# Mutational analysis of a minibinder against 8-oxo-dGTP diphosphatase

The target is 8-oxo-dGTP diphosphatase, represented by this sequence: MKIIDVAVGVIKRDNQIFISKRADELHQGGLWEFPGGKVEQQETVEQATARELLEEIGIKVLEQSEFMLIEHDYGDKQVRLHIQLIDKFLNEPSGKEGQRTQWVAIENLHLLAFPAANKAIIEKLESVF

The starting minibinder has this sequence: MLKWEGYTFYLVEKLKDDWYVAEQYKDDIFQDYFYAKVEDGIAYIYDDFAGLYFLYAEIPVNQ

Backbone model:
Amino acid sequence: MKIIDVAVGVIKRDNQIFISKRADELHQGGLWEFPGGKVEQQETVEQATARELLEEIGIKVLEQSEFMLIEHDYGDKQVRLHIQLIDKFLNEPSGKEGQRTQWVAIENLHLLAFPAANKAIIEKLESVF
Amino acid sequence: MLKWEGYTFYLVEKLKDDWYVAEQYKDDIFQDYFYAKVEDGIAYIYDDFAGLYFLYAEIPVNQ
Repeated sequence: MKIIDVAVGVIKRDNQIFISKRADELHQGGLWEFPGGKVEQQETVEQATARELLEEIGIKVLEQSEFMLIEHDYGDKQVRLHIQLIDKFLNEPSGKEGQRTQWVAIENLHLLAFPAANKAIIEKLESVF
Repeated sequence: MLKWEGYTFYLVEKLKDDWYVAEQYKDDIFQDYFYAKVEDGIAYIYDDFAGLYFLYAEIPVNQ
């Protein structure tokens, strides 16, 4: 069984969360998502989170903590989502890769279209904050 | 309309290269959103994690 670790950044300022929607050349619309990416070999989750957030939205992470660990089994591989809460950072986040972005109040996350896999993240945010 | 293991999926927004946003229903009640790729008569339904896609279901489009 192959294990794939994915780092996901939940960037929080007050009661708002920073989210993005991919704007690659092949997609004009789609679903909202949290920024992140695959944890590379010889990286910690914290290193991968910081690297991905700098690349994708231009922030320097100052503090992060584990918010959730979500596991999915796809038969021949297992995906582990490391959901990291980012509540202290430098710079204003923006779509450095051309993606559409916004800040959204936690109580309004459920009004937006996210992939099914992100539902648990939204539910926990609404329950703990 | 695509039927799979008690769910119904609708391809509701066409994206580029035969990718779609799919809505999942059970007993006519909305459940979740997915991405789908239609290729060679099959709709491949994916979970999306930070731009990484993982196969959730394969559904023949001609059933």

Every structure and binding outcome described here is predicted by computation rather than measured.

## Aromatic residues of the fourth and sixth strands

The first mutant, Tyr53Arg, alters the binder's sixth strand, where tyrosine rests against target Arg22 and hydrogen-bonds to it. The predicted effect is neutral, and the starting design remains the current lead. Arginine finds no stable partner, and binder Phe54 leaves target Ile4. New hydrogen bonds, from binder Asp47 to target Ala117 and from binder Asp48 to target Asn118, may compensate.

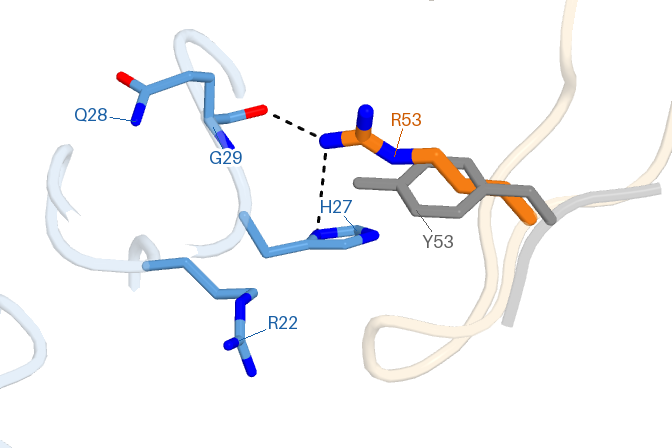
Tyr53Arg near target Arg22, His27 and Gln28, with the old side chain in gray, the new one in orange and target residues in blue. These views use one predicted model apiece and draw its polar contacts as dashes; only those that persist from model to model count as bonds in the text.

On the binder's fourth strand, Phe34Leu replaces a ring that lies against target Ala116. Here the predicted effect is negative. Leucine only grazes target Leu31 and Ala116, which suggests that a shorter, branched side chain cannot cover this surface as the flat ring does.

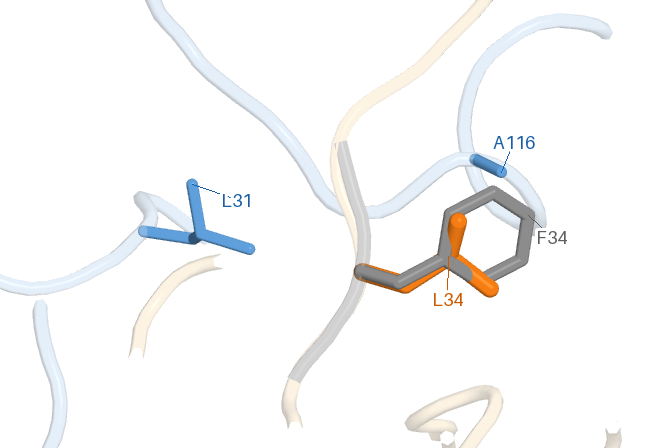
Phe34Leu beside target Leu31 and Ala116.

Phe34Tyr adds a hydroxyl to the same ring over target Ala116. Predicted binding is essentially unchanged, and the mutation is not retained. Tyrosine preserves the Ala116 contact, so the ring appears to be the useful feature, with the hydroxyl merely tolerated.

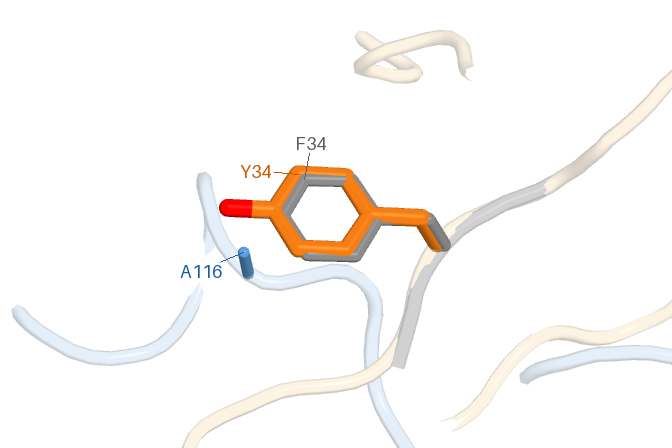
Phe34Tyr next to target Ala116.

The neighboring binder residue, Tyr33, sits against target Leu31 and Ala113 and shares a backbone hydrogen bond with target Ala116. Tyr33Lys has a strongly negative predicted effect. Lysine keeps the backbone bond and Leu31 but loses Ala113. Binder Tyr53 gains target His27 while losing its hydrogen bond to Arg22, and binder Val21 and Phe49 part from target Gly30 and Val79, respectively. A charge on this nonpolar patch is probably costly.

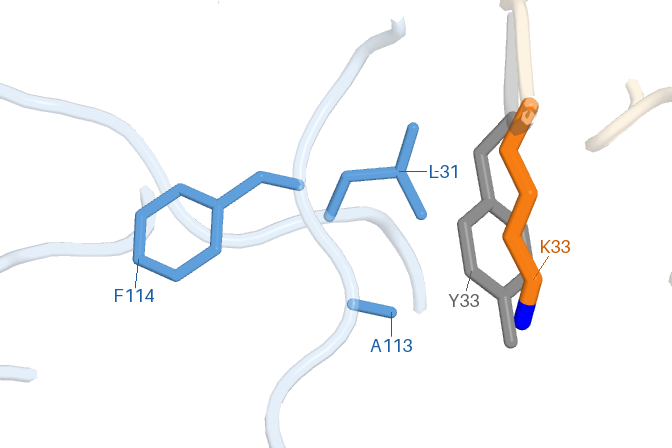
Tyr33Lys among target Leu31, Ala113 and Phe114.

## The Ala50 loop and the adjoining sheet

Ala50Thr enlarges a binder loop residue that touches target Gly36. The mutant is neutral in its predicted effect and is set aside. Threonine reaches target Val6 as well as Gly36, but packing is lost between binder Leu52 and target Lys38, and between binder Tyr53 and target Arg22. The gain and the losses may cancel.

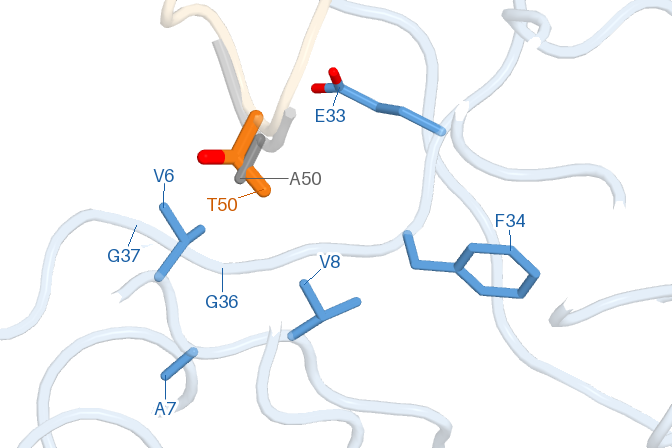
Ala50Thr with nearby target residues, including Val6, Gly36 and Gly37.

Tyr53Ala removes the ring and hydroxyl through which the binder meets target Arg22. No appreciable effect is predicted, so the current lead stands. Alanine makes no lasting contact, while binder Asp47 exchanges its hydrogen bond to target Tyr74 for bonds to the backbone of target Ala116 and Ala117. As with arginine, the tyrosine seems dispensable, perhaps because other contacts adjust.

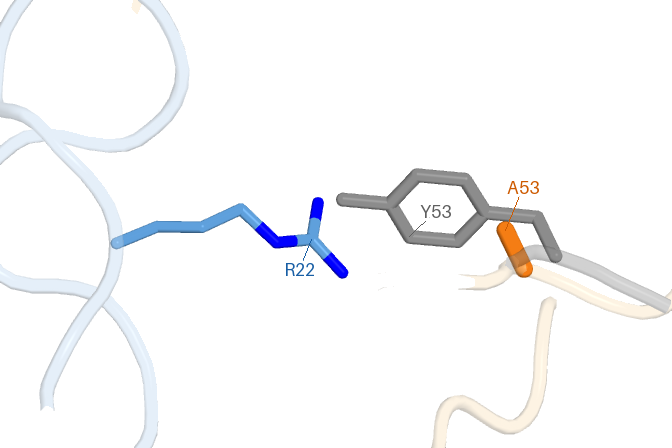
Tyr53Ala opposite target Arg22.

Tyr33Gln puts an uncharged amide in place of the ring that covers target Leu31 and Ala113. The predicted effect is negative. Glutamine retains these contacts and the backbone bond to target Ala116, so the pattern of contacts does not explain the decline. A narrow polar chain plausibly shields the patch less well than a ring, although at less cost than charged lysine.

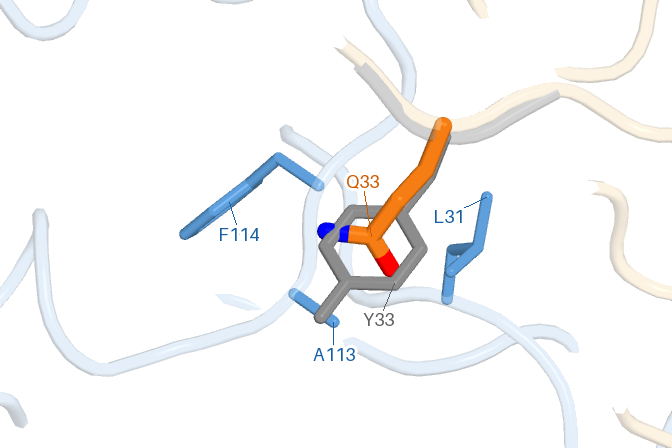
Tyr33Gln alongside target Leu31, Ala113 and Phe114.

Binder Leu55, on the sixth strand, only brushes target Tyr74. The mutation Leu55Phe gives a negative predicted effect. Phenylalanine engages Tyr74 no more firmly, and the shifts elsewhere match those of the neutral Tyr53Arg mutant. The contacts therefore offer no clear cause.

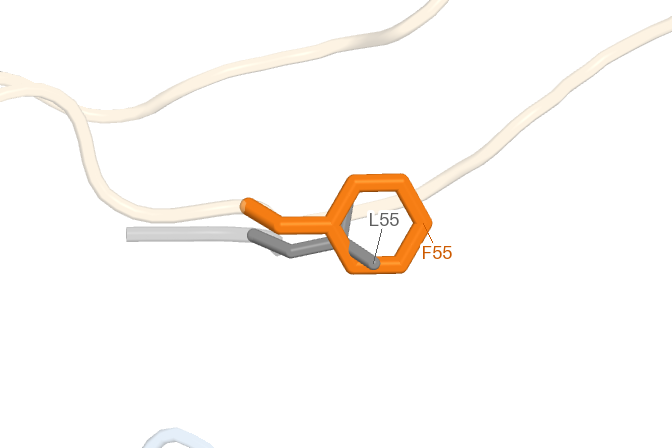
Leu55Phe, with no target residue near enough to be drawn.

Back in the loop, Ala50Gly deletes the methyl group that meets target Gly36. Its predicted effect is negative. Glycine makes only glancing contact with target Gly36 and Gly37. Since threonine is tolerated, the position probably needs some side chain to fill the space, and glycine may also make the loop too flexible.

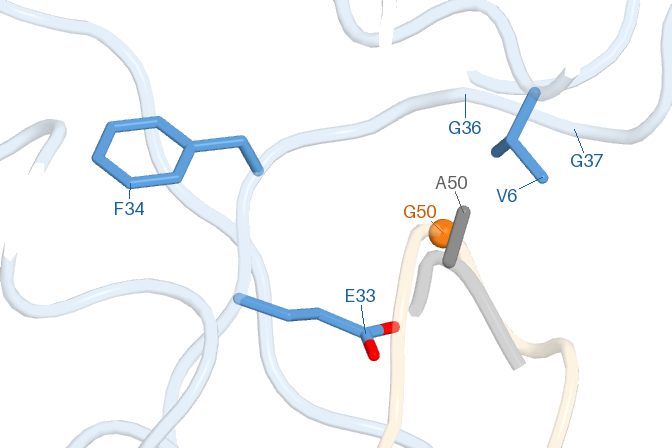
Ala50Gly near target Val6, Gly36 and Gly37.

## Contacts around target Lys119 and Tyr74

Asp32Gln removes the charge from a fourth-strand binder residue that touches target Ala116 and forms a salt bridge with target Lys119. Relative to the current lead, the predicted effect is negative. Glutamine still meets Ala116, leaving the missing salt bridge as the likeliest cause.

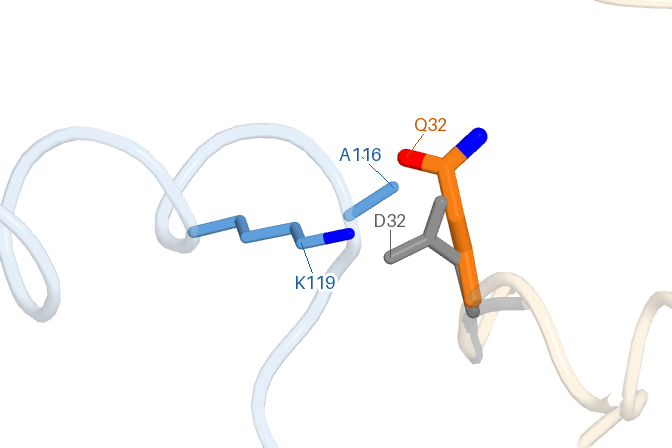
Asp32Gln beside target Ala116 and Lys119.

On the fifth strand, binder Asp47 leans on target Tyr74 and hydrogen-bonds to it. For Asp47Phe, the predicted effect is negative. The ring contacts target Tyr74 and Ala117 but cannot supply the hydrogen bond. Added nonpolar contact apparently does not repay the loss of a polar partner here.

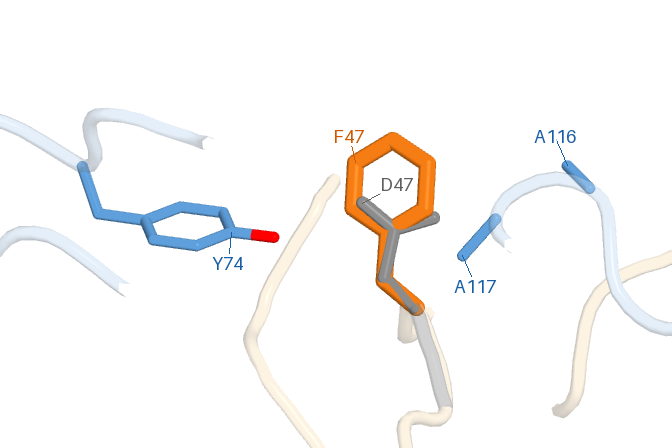
Asp47Phe with target Tyr74, Ala116 and Ala117.

Phe54Tyr modifies a sixth-strand binder ring nestled among target Ile4, Tyr74, Lys77 and Val79. The predicted effect is neutral, and phenylalanine stays. Tyrosine keeps the same partners, although binder Tyr53 loses its packing against target Arg22. The site seems to accommodate a hydroxyl without making use of it.

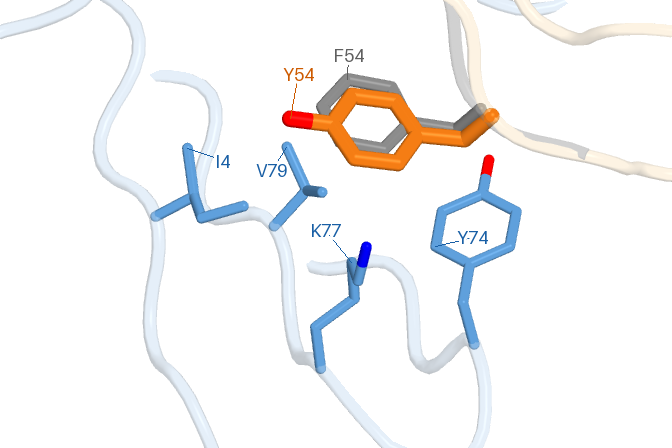
Phe54Tyr among target Ile4, Tyr74, Lys77 and Val79.

Asp32Tyr substitutes an aromatic side chain for the carboxylate paired with target Lys119. A large negative effect is predicted. Tyrosine lies against target Ala116 and Lys119, and binder Glu13 gains contact with target Gly29, but the salt bridge is gone. Touching the lysine appears to be a poor substitute for balancing its charge.

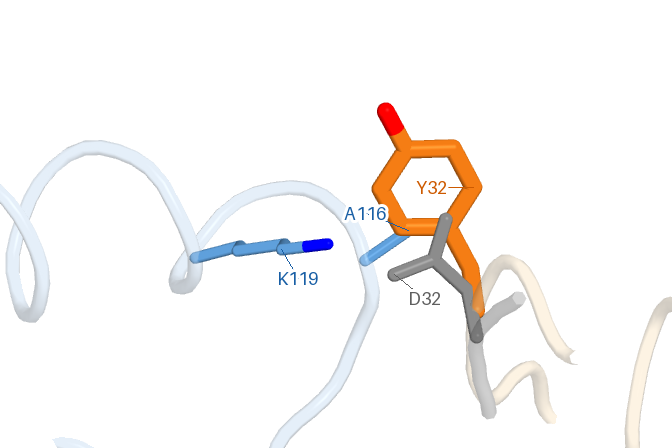
Asp32Tyr near target Ala116 and Lys119.

Binder Phe49, at the end of the fifth strand, contacts target His72, Tyr74, Val79, Leu81 and Ala117. Phe49Ser proves neutral in its predicted effect and is not carried forward. Serine touches target Leu81 and hydrogen-bonds to target Asn118. Binder Asp47 gains bonds to the backbone of target Ala116 and Ala117, while binder Phe54 loses target Ile4 and Lys77. The new polar interactions may offset the lost packing.

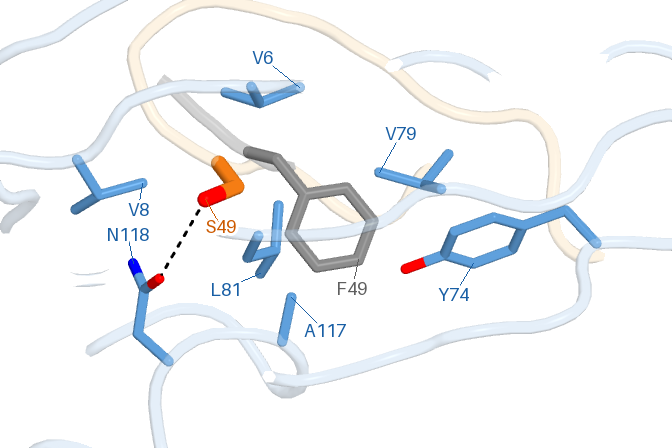
Phe49Ser with target residues including Tyr74, Leu81, Ala117 and Asn118.

Asp32Phe places a wholly nonpolar ring where aspartate meets target Ala116 and Lys119. This mutation has a negative predicted effect. Like tyrosine, phenylalanine touches both residues, and binder Glu13 reaches target Gly29. Loss of the salt bridge fits every replacement of Asp32, although the contacts do not show why tyrosine fares worst.

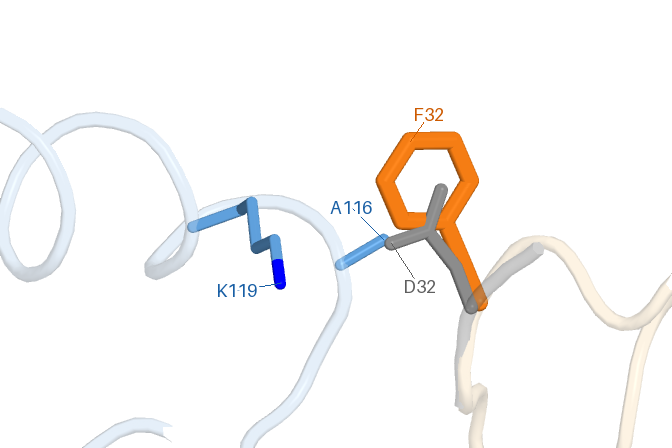
Asp32Phe alongside target Ala116 and Lys119.

## The hairpin tip and the target loop from Arg22 to Leu31

Gly51Phe adds a bulky side chain to a binder loop residue that only skims target Arg22 and Glu33. The effect on predicted binding is negative. Phenylalanine nonetheless contacts target Lys21, Arg22 and Glu33, and its backbone hydrogen-bonds to Arg22 and Glu33. These gains do not account for the outcome. The turn may need a conformation that glycine adopts more easily, or the ring may suit its charged surroundings poorly.

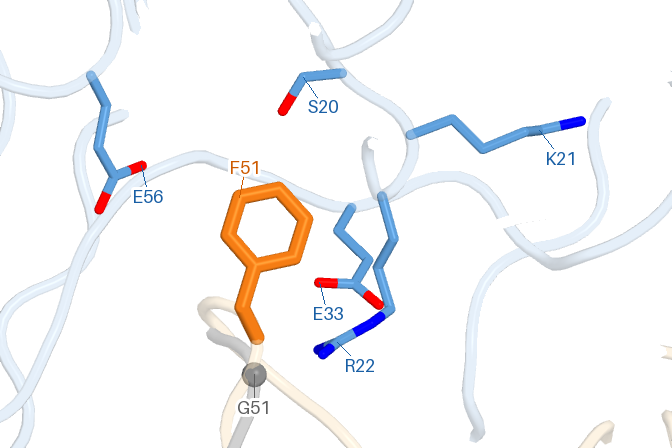
Gly51Phe near target Lys21, Arg22 and Glu33.

Phe49Ala trims to a methyl group the ring that spans target His72, Tyr74, Val79, Leu81 and Ala117. The predicted effect is positive, and this mutant becomes the current lead. Alanine retains only Leu81, and binder Phe54 loses target Ile4 and Lys77, but binder Asp47 now hydrogen-bonds to the backbone of target Ala116 and Ala117.

Removing the ring may let that carboxylate settle at the start of the target helix, where exposed backbone amides generally favor a negative charge. Serine produces the same rearrangement without a net benefit, possibly because burying its hydroxyl beside Leu81 costs more than burying a methyl group.

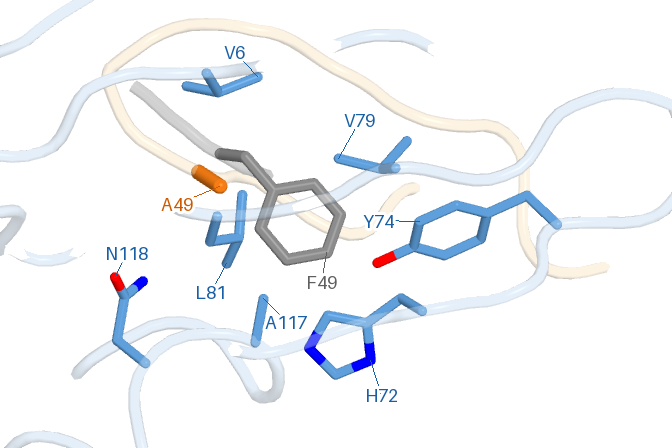
Phe49Ala among target His72, Tyr74, Val79, Leu81 and Ala117.

In the Phe49Ala background, Tyr53Ser shortens the binder side chain that rests on target Arg22 and hydrogen-bonds to it. With a positive predicted effect, the double mutant takes over as the current lead. Serine hydrogen-bonds to target Gln28. Binder Trp19 gains target His27 and Gln28, and binder Tyr35 also reaches Gln28, although binder Leu15 loses target Gly29.

A small polar residue may let this target loop lie more closely against the binder's sheet. Neither arginine nor alanine forms the Gln28 bond, but both are assessed with Phe49 present, so the comparison does not isolate the hydroxyl's contribution.

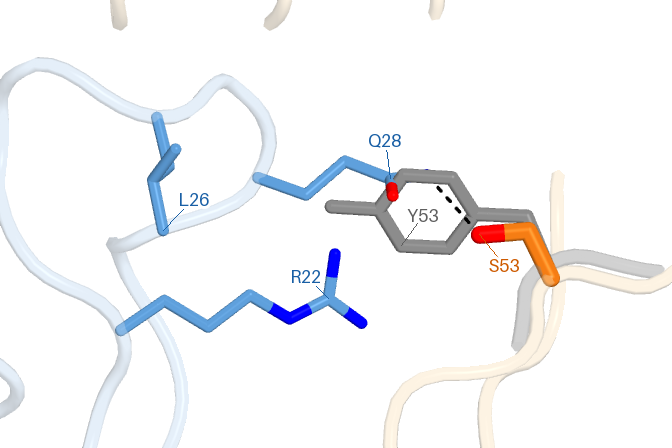
Tyr53Ser beside target Arg22, Leu26 and Gln28.

Tyr33Lys is now added to the double mutant, in which tyrosine still covers target Leu31 and Ala113 and makes its backbone bond to target Ala116. The predicted effect is strongly negative, and the mutation is discarded. This mutant cannot be placed reliably on the target, so no new contacts can be assigned. The gains at binder positions 49 and 53 apparently do not relieve the need for this ring.

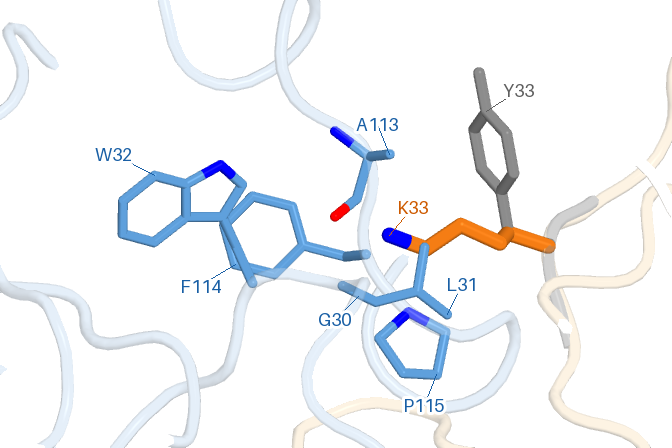
Tyr33Lys laid onto the preceding design's pose, near target Leu31, Ala113 and Pro115.

## The interface as a whole

The best design overall carries Phe49Ala and Tyr53Ser. Their combined predicted effect relative to the start is strongly positive, and the interface is modelled with confidence.

Its sequence is: MLKWEGYTFYLVEKLKDDWYVAEQYKDDIFQDYFYAKVEDGIAYIYDDAAGLSFLYAEIPVNQ

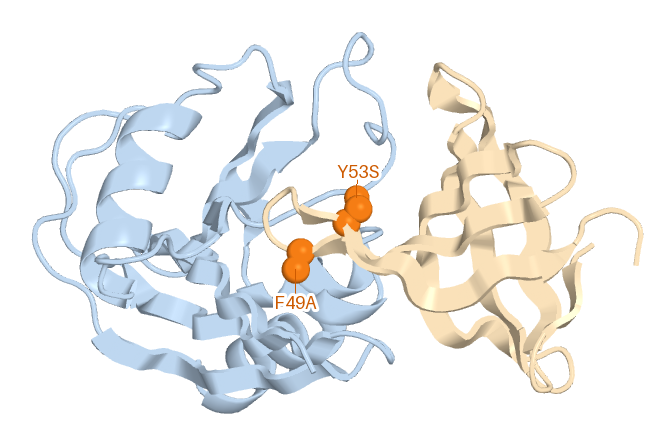
The final complex, with the target in pale blue, the binder in pale orange and the side chains introduced by Phe49Ala and Tyr53Ser as orange spheres.

The predictions favor a binder anchored through its fourth strand. This calls for an acidic residue at position 32 to pair with target Lys119, tyrosine at 33 to cover target Leu31 and Ala113, and phenylalanine or tyrosine at 34 over target Ala116. Either ring also serves at binder position 54, against target Tyr74 and Val79.

Around the binder's hairpin, the predictions favor small side chains and well-placed hydrogen bonds. Aspartate at 47 engages target Tyr74 and the backbone of Ala116 and Ala117, while alanine at 49 fits beside target Leu81. The binder's loop does best with alanine or threonine at 50 and glycine at 51, and serine at 53 provides a partner for target Gln28.

The changes to avoid, on these predictions, are removing the charge at binder position 32, putting glutamine or especially lysine at 33, using leucine at 34 or glycine at 50, and introducing phenylalanine at 47, 51 or 55. A side chain that touches more of this target does not necessarily improve predicted binding, and a smaller one can help when it lets its neighbors make better contacts.